# Mutating a nanobody against a Leptospira PilZ protein

The target is a PilZ domain-containing protein from Leptospira, possibly just one domain of it, and the binder is a 124-residue nanobody. Every structure here is a model, and every verdict on binding is a prediction drawn from a computed interface score.

Target: MSGSPDKQPRSHRYHPGVYADYIIQIEFGLITLHAKIGNISETGICLILNGEDLNMTESVYGSVIEKKSGKRIEFEGDIIWVGEETIDDKIRFVYGLKFREPLILTESLVLINLSLQDP

Starting nanobody: QVQLVESGGGLVQAGDSLTLSCAASGRTSSLIAMGWFRQHPGKEREFVASILKTNGRTYYADSVKGRFTISRDDVKNMVYLQMNSLKPEDTAVYYCAAMKRWYVDITQDDVDYWGQGTQVTVSS

The two are predicted to dock like this:
Amino acid sequence: MSGSPDKQPRSHRYHPGVYADYIIQIEFGLITLHAKIGNISETGICLILNGEDLNMTESVYGSVIEKKSGKRIEFEGDIIWVGEETIDDKIRFVYGLKFREPLILTESLVLINLSLQDP
Amino acid sequence: QVQLVESGGGLVQAGDSLTLSCAASGRTSSLIAMGWFRQHPGKEREFVASILKTNGRTYYADSVKGRFTISRDDVKNMVYLQMNSLKPEDTAVYYCAAMKRWYVDITQDDVDYWGQGTQVTVSS
Repeated sequence: MSGSPDKQPRSHRYHPGVYADYIIQIEFGLITLHAKIGNISETGICLILNGEDLNMTESVYGSVIEKKSGKRIEFEGDIIWVGEETIDDKIRFVYGLKFREPLILTESLVLINLSLQDP
Repeated sequence: QVQLVESGGGLVQAGDSLTLSCAASGRTSSLIAMGWFRQHPGKEREFVASILKTNGRTYYADSVKGRFTISRDDVKNMVYLQMNSLKPEDTAVYYCAAMKRWYVDITQDDVDYWGQGTQVTVSS
């Protein structure tokens, strides 16, 4: 029985190397964590963690930080899914987060995203 | 790639307890969560409970919170649903479900693998 649409291969959704100039700092309950970007849009982000556990029922506050400039975009969002993905030969937990308010992405993030869309 | 086999269903009286079991086999390493859905006559399968493989967190439908408990045995590759204080409204076919991705507002369309179902009937 196929109860859901087949999911596309997860590796097509996660591009941590192209976002290497960015880090994510998140506060979740009493925990402050760092994560990498799997993908990002104005409405949401896929967070790649090193095995940290996030409570799916709590709001997440955080920042998208460009390392070189120190520019940061603050966000609030809700975790809407959790999964597992092999990235660089390591199993990583990945979390889908929907922003409560759309973000205005930096120019470099916009350019990165355009490069991923265009062959 | 994953097979799920439920057991433990049956006919019980209101107020009784019942434990459902689900044995998982095959390529289970790709699963992030296992759980249970149930189907009342003429309705879609609705979420009951889930347990995440990675951290053991559990999630319950509001209608069963405090009465049902999901647990797992990693050695045996088993998931259990302990159902206490059963009500006639709990009468349904219960399906073991396995997911590669677990969603907060999960529906039957988000499930990757299903068992065949086991009937639970709670008489007044």

Numbering runs sequentially along each chain, without an antibody scheme. The nanobody starts with CDR3 lying along a target strand, where Trp102 and Val104 make backbone hydrogen bonds to the target's Val82 and Ile80. Beside them, Arg101 and Tyr103 rest on the target's Trp81. In CDR2, Asn55 and Arg57 engage the target's Asp53, while Ile32 in CDR1 touches the target's Val82 and Gly83. This design is the first running best, and a script chooses the mutations.

1. With arginine in place of Ser29, serine in place of Thr54 and leucine in place of Tyr103, predicted binding is sharply reduced. Tyr103 had lain against the target's Lys7 and Trp81, and Thr54 against its Phe93. Leucine lacks a flat ring to set against tryptophan, which may matter, but the variant has no reliable pose to inspect.

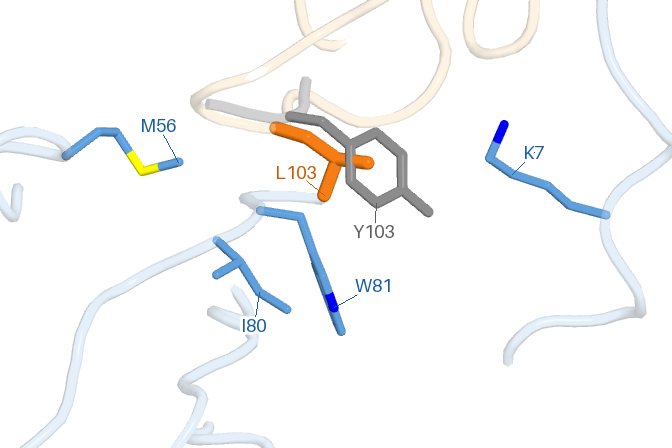
Leucine in place of Tyr103, laid onto the earlier pose near target Lys7 and Trp81, with the old side chain gray, the new one orange and target residues blue. Each close-up shows one of several predicted models, with close polar atoms joined by dashes; the text goes by what most predictions agree on, which may be fewer bonds.

2. Tryptophan in place of Lys100, valine in place of Tyr103 and leucine in place of Gln108 have a strongly negative predicted effect. The model cannot place this nanobody with confidence. Lys100 only grazed the target and Gln108 had no lasting contact, so suspicion falls on losing the Tyr103 ring, though a bulky tryptophan could also disturb CDR3.

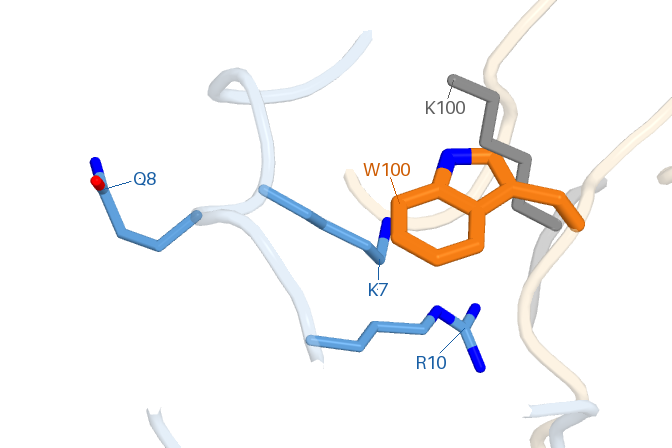
Tryptophan in place of Lys100, overlaid on the earlier pose with target Lys7, Gln8 and Arg10.

3. Putting methionine in place of Tyr59, glutamate in place of Asp110 and proline in place of Val111 makes the modelled interaction much weaker. Tyr59 had leaned on the target's Met56, while the other two made little or no contact. Proline restricts the backbone and might reshape CDR3, but without a dependable pose that remains a guess.

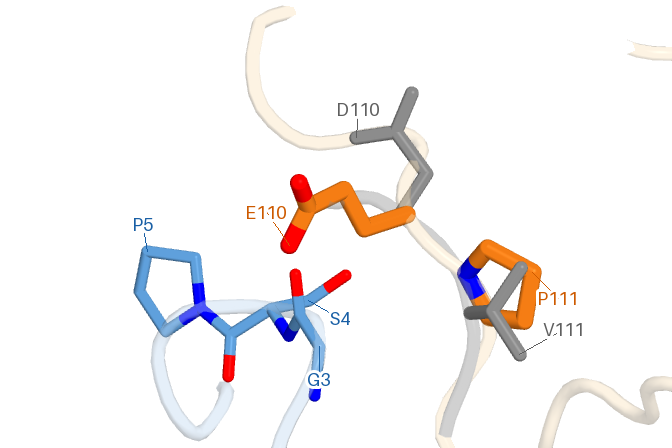
Glutamate in place of Asp110 and proline in place of Val111, overlaid on the earlier pose near target Gly3, Ser4 and Pro5.

4. Methionine in place of Thr54, lysine in place of Arg101 and glycine in place of Tyr103 are predicted to weaken binding greatly. Arg101 had hydrogen-bonded to the target's Tyr14 and, like Tyr103, covered its Trp81. Both flat groups are now gone, and glycine probably loosens the loop. No convincing pose emerges.

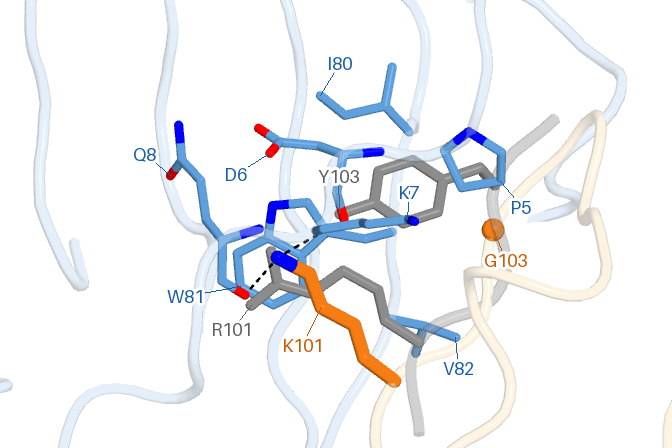
Lysine in place of Arg101 and glycine in place of Tyr103, with target Lys7, Ile80, Trp81 and Val82.

5. The design with leucine in place of Ile32, glycine in place of Thr54 and glutamine in place of Tyr103 is far inferior by the score. All three original residues touched the target, and the placement is again uncertain. Replacing Tyr103 keeps coinciding with this result, although other mutations always accompany it.

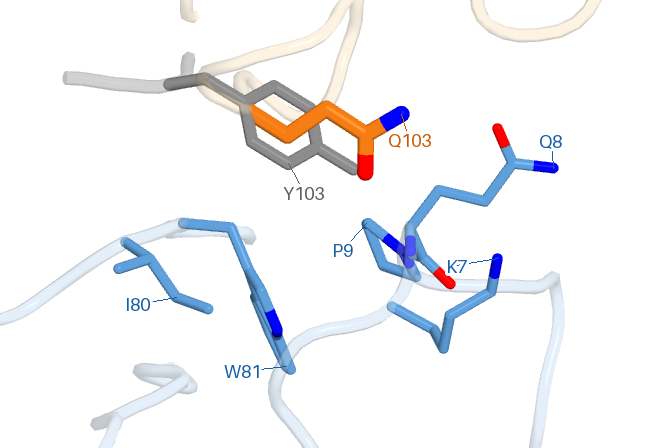
Glutamine in place of Tyr103, with target Lys7, Gln8, Ile80 and Trp81.

6. With tryptophan in place of Asn55, tyrosine in place of Arg101 and lysine in place of Val104, predicted binding is greatly improved. The pose shifts, and Trp55 trades a hydrogen bond to the target's Asp53 for one to its Glu52 backbone, also packing on its Asn55 and Met56. Tyr101 keeps arginine's contacts with the target's Tyr14 and Trp81, spreads over its His12, Val82 and Gly83, and hydrogen-bonds to its Glu85. Lys104 loses the target's Met56 but retains the backbone bond to Ile80. Broader aromatic packing is a plausible explanation, though no mutation is isolated. All three carry forward in the new running best.

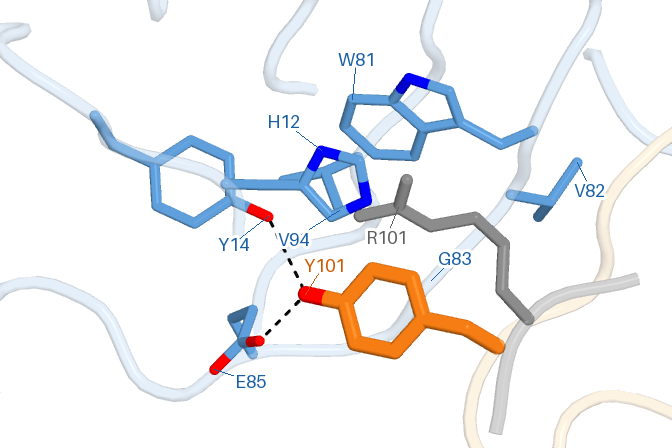
Tyrosine in place of Arg101, among target His12, Tyr14, Trp81 and Glu85.

7. Alanine in place of Ser29, phenylalanine in place of Ile32 and lysine in place of Thr54 leave predicted binding essentially unchanged. Phe32 extends to the target's Glu84, and Lys54 forms a salt bridge there, replacing threonine's hydrogen bond to the target's Glu52. As the pose moves, Tyr103 loses its hold on the target's Arg10 and His12. Gains and losses may cancel, and the running best stands.

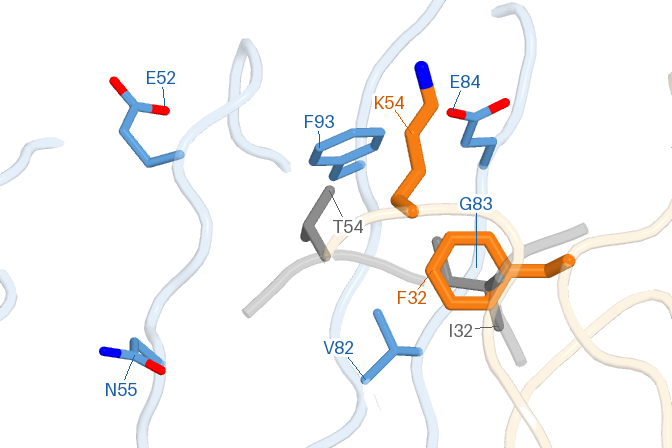
Phenylalanine in place of Ile32 and lysine in place of Thr54, with target Glu52, Glu84 and Phe93.

8. The predicted effect is negative for phenylalanine in place of Ile32, tryptophan in place of Lys53 and glutamate in place of Gln108. Lys53 had formed a salt bridge with the target's Glu84, whereas Trp53 finds no steady partner, and neither does Glu108. Since Phe32 also appeared in the neutral design 7, the lost charge pair is a likelier cause.

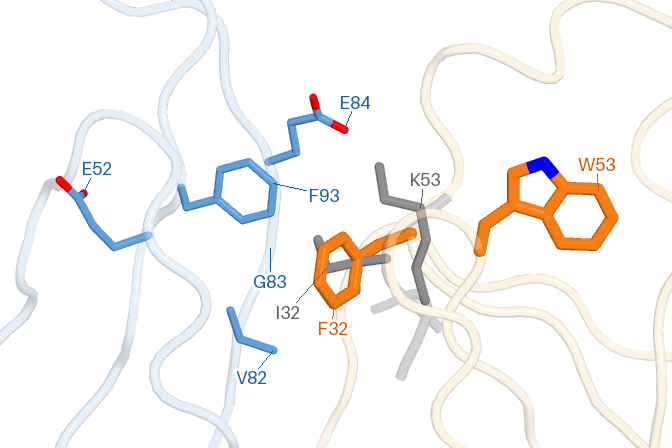
Phenylalanine in place of Ile32 and tryptophan in place of Lys53, with target Val82, Glu84 and Phe93.

9. The modelled interaction gets much weaker with valine in place of Ile32, serine in place of Arg57 and arginine in place of Tyr101. Val32 keeps its contacts, but Ser57 gives up a salt bridge to the target's Glu58. Arg101 pairs with the target's Glu85 while covering less of the surrounding surface, and in the altered pose Trp55 leaves the target's Met56. The new charge pair apparently cannot offset these losses.

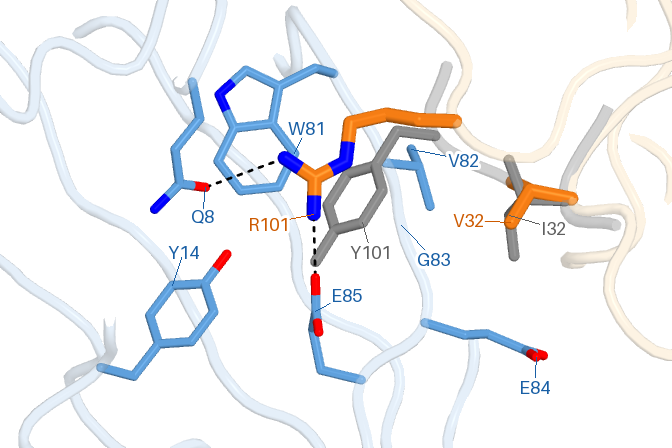
Arginine in place of Tyr101 and valine in place of Ile32, with target Trp81, Glu84 and Glu85.

10. Lysine in place of Thr54, serine in place of Arg57 and alanine in place of Ile106 are predicted to strengthen binding. Lys54 leaves the target's Glu52 to form a salt bridge with its Asp53 and lie along its Phe93. Trp55 gains packing on the target's Val82 and Phe93 and a hydrogen bond to its Tyr95. Ser57 sheds arginine's salt bridge, and Ala106, like isoleucine, only brushes the target's Arg10. Lys54 and Ser57 each appeared earlier without a gain, so the combination may be what seats Trp55 better. This becomes the running best, with all three mutations kept.

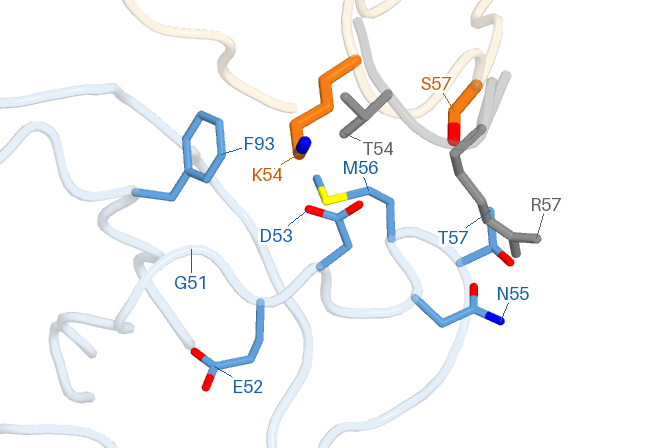
Lysine in place of Thr54 and serine in place of Arg57, with target Asp53, Met56 and Phe93.

11. Phenylalanine in place of Tyr101, methionine in place of Tyr103 and glutamate in place of Asp105 give a design far inferior by the score. Lacking a hydroxyl, Phe101 cannot hydrogen-bond to the target's Tyr14 or Glu85. Met103 keeps only the target's Trp81, and Glu105 loses aspartate's salt bridge and backbone bond to its Arg10. The pose shifts, probably because so much of CDR3's polar anchoring goes at once.

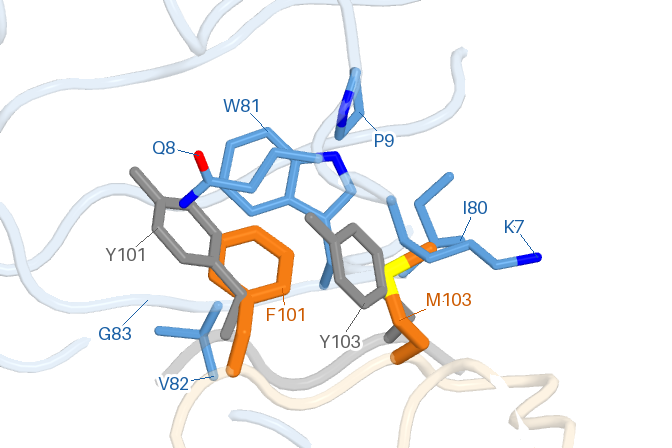
Phenylalanine in place of Tyr101 and methionine in place of Tyr103, with target Pro9, Trp81 and Val82.

12. With alanine in place of Ser29, glutamate in place of Lys100 and histidine in place of Lys104, the modelled interaction stays about level. Positions 29 and 100 remain at the fringe of the interface. His104 packs on the target's Ile80 and bonds to its backbone just as lysine did, as one would expect of a main-chain interaction. The running best is retained.

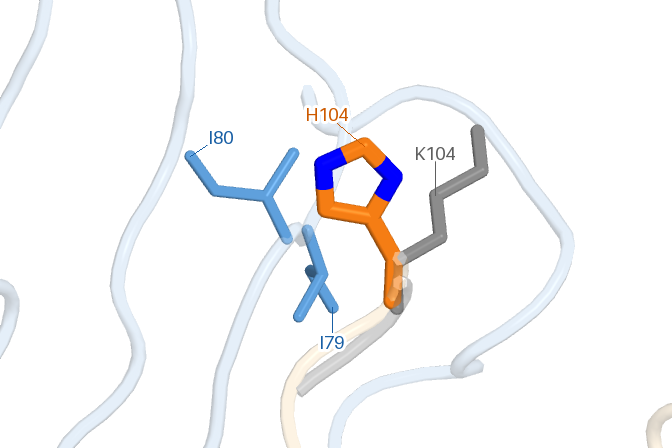
Histidine in place of Lys104, beside target Ile79 and Ile80.

13. Predicted binding is heavily reduced by alanine in place of Ile32, serine in place of Lys54 and asparagine in place of Trp55. Ala32 hardly reaches the target, and Ser54 loses the salt bridge to its Asp53. Asn55 bonds to the backbone of the target's Leu54 but abandons its Met56, Val82, Phe93 and Tyr95. These small side chains seem unable to cover that hydrophobic patch.

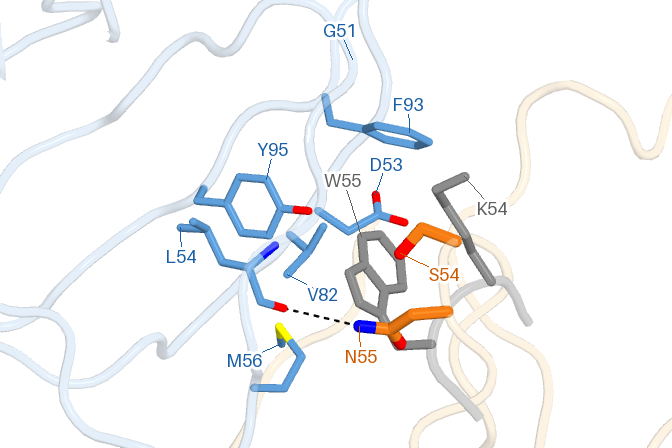
Asparagine in place of Trp55 and serine in place of Lys54, with target Asp53, Met56, Phe93 and Tyr95.

14. Arginine in place of Ser30, arginine in place of Ile32 and valine in place of Lys54 have a negative predicted effect. Both arginines form salt bridges with the target's Glu84, and Arg32 also pairs with its Glu52. However, Val54 cannot pair with the target's Asp53, and Trp55 slips off its Met56, Val82 and Phe93. The added charge pairs appear to be worth less than the arrangement they replace.

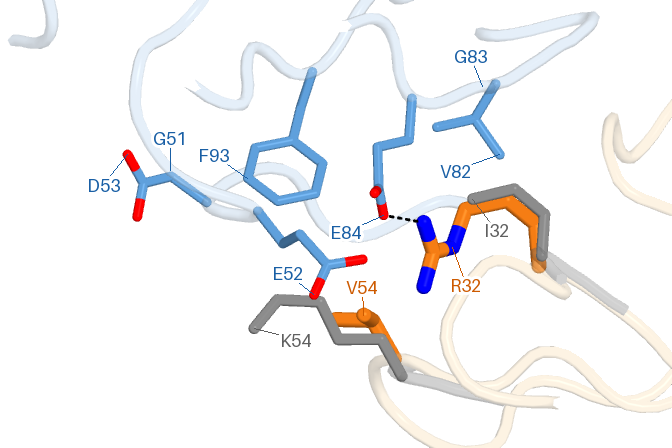
Arginine in place of Ile32 and valine in place of Lys54, with target Glu52, Asp53, Glu84 and Phe93.

15. Phenylalanine in place of Tyr101, valine in place of Tyr103 and proline in place of Asp112 make the modelled interaction far weaker. Phe101 and Val103 both leave the target's Trp81, touching only its Gln8 and Lys7 respectively, and Asp110 loses its salt bridge to the target's Arg10. Position 112 makes no steady contact either way, so replacing both tyrosines is the more evident explanation.

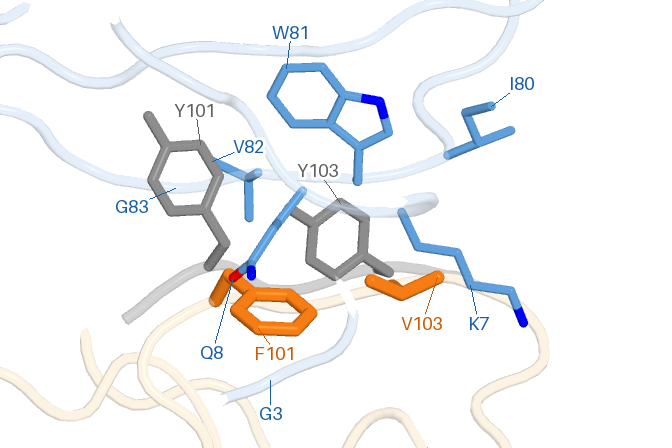
Phenylalanine in place of Tyr101 and valine in place of Tyr103, with target Lys7, Gln8 and Trp81.

16. Valine in place of Ile32, asparagine in place of Trp55 and arginine in place of Tyr101 are predicted to weaken binding substantially. Val32 leaves the target's Phe93, and Asn55 merely skims its Asp53. Arg101 still reaches the target's Tyr14, Trp81 and Glu85, but the pose changes and Tyr103 loses the target's Arg10 and His12. Undoing both aromatic mutations from design 6 probably accounts for much of the drop.

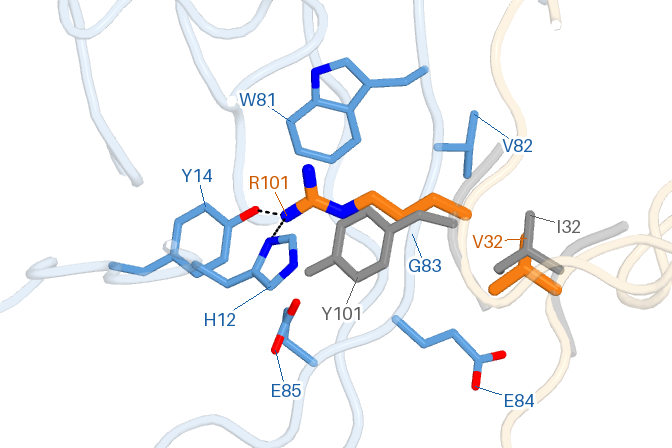
Arginine in place of Tyr101 and valine in place of Ile32, with target Tyr14, Trp81, Glu84 and Glu85.

17. Predicted binding is roughly unchanged with glutamate in place of Ser29, valine in place of Tyr101 and phenylalanine in place of Asp112. Glu29 stays peripheral and Phe112 has no steady contact. Val101 keeps only the target's Gly83, giving up tyrosine's hydrogen bonds and most of its packing. The contacts do not explain why this is tolerated, but Tyr101 is evidently not indispensable. The running best stays.

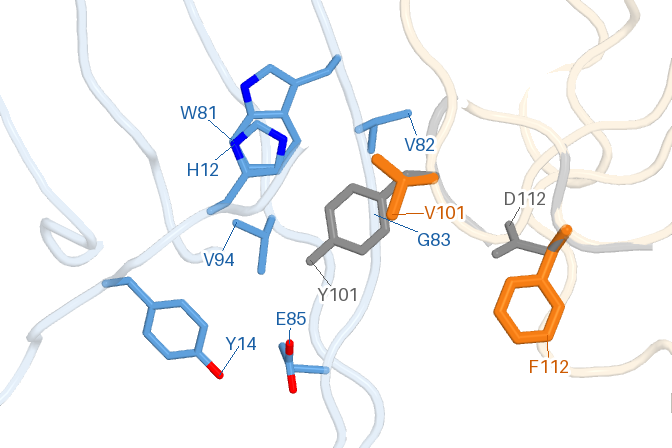
Valine in place of Tyr101 and phenylalanine in place of Asp112, with target Tyr14, Trp81, Gly83 and Glu85.

18. For aspartate in place of Tyr59, histidine in place of Tyr101 and glutamate in place of Asp110, the predicted effect is strongly negative. His101 touches only the target's Gly83, but so did valine, so that alone is a poor explanation. Asp59 loses a faint contact, Glu110 swaps the salt bridge with the target's Arg10 for packing on its Lys7, and Tyr103 loses its hydrogen bond to the target's His12. Those last two losses may be the difference.

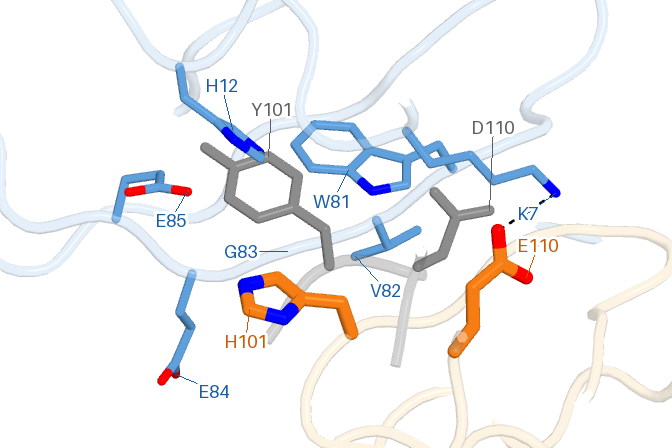
Histidine in place of Tyr101 and glutamate in place of Asp110, with target Lys7, His12, Trp81 and Gly83.

The overall best is design 10, far superior to the start by the score and with a confidently modelled interface. Its mutations give it Lys54, Trp55, Ser57, Tyr101, Lys104 and Ala106.

Final nanobody: QVQLVESGGGLVQAGDSLTLSCAASGRTSSLIAMGWFRQHPGKEREFVASILKKWGSTYYADSVKGRFTISRDDVKNMVYLQMNSLKPEDTAVYYCAAMKYWYKDATQDDVDYWGQGTQVTVSS

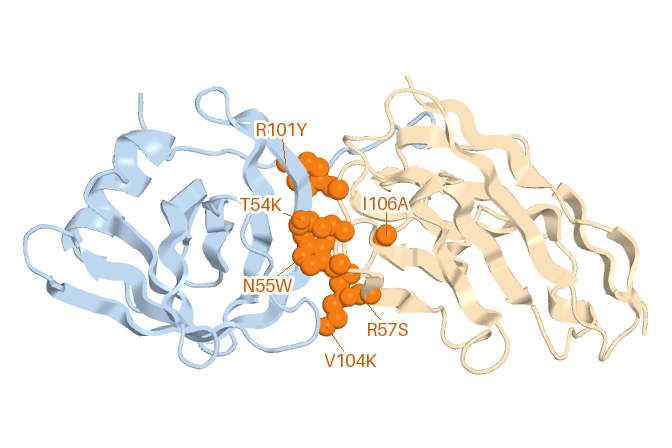
The whole final complex, with the target pale blue, the nanobody pale orange and side chains that differ from the start as orange spheres.

What does this target want from a binder? Since mutations always came in groups, individual preferences are inferences. The predictions favor a CDR3 that pairs backbone to backbone with the target's Ile80 and Val82, through positions 104 and 102. Trp102, never varied, also packs on the target's Met56 and Trp81, while position 104 accepts lysine or histidine. They favor tyrosine at 103, against the target's Arg10, His12 and Trp81, and aspartates at 105 and 110 to pair with that arginine. Tyrosine at 101 makes the fullest contacts, although valine is tolerated in one combination.

In CDR2, the predictions favor tryptophan at 55 on the target's Met56, Val82, Phe93 and Tyr95, with lysine at 54 to meet its Asp53. Nearby, they support keeping Lys53 and a sizeable hydrophobic residue at 32. They argue against replacing Tyr103, shrinking Trp55, returning to arginine at 101, lengthening the aspartates to glutamate, or adding salt bridges at the expense of tryptophan's packing.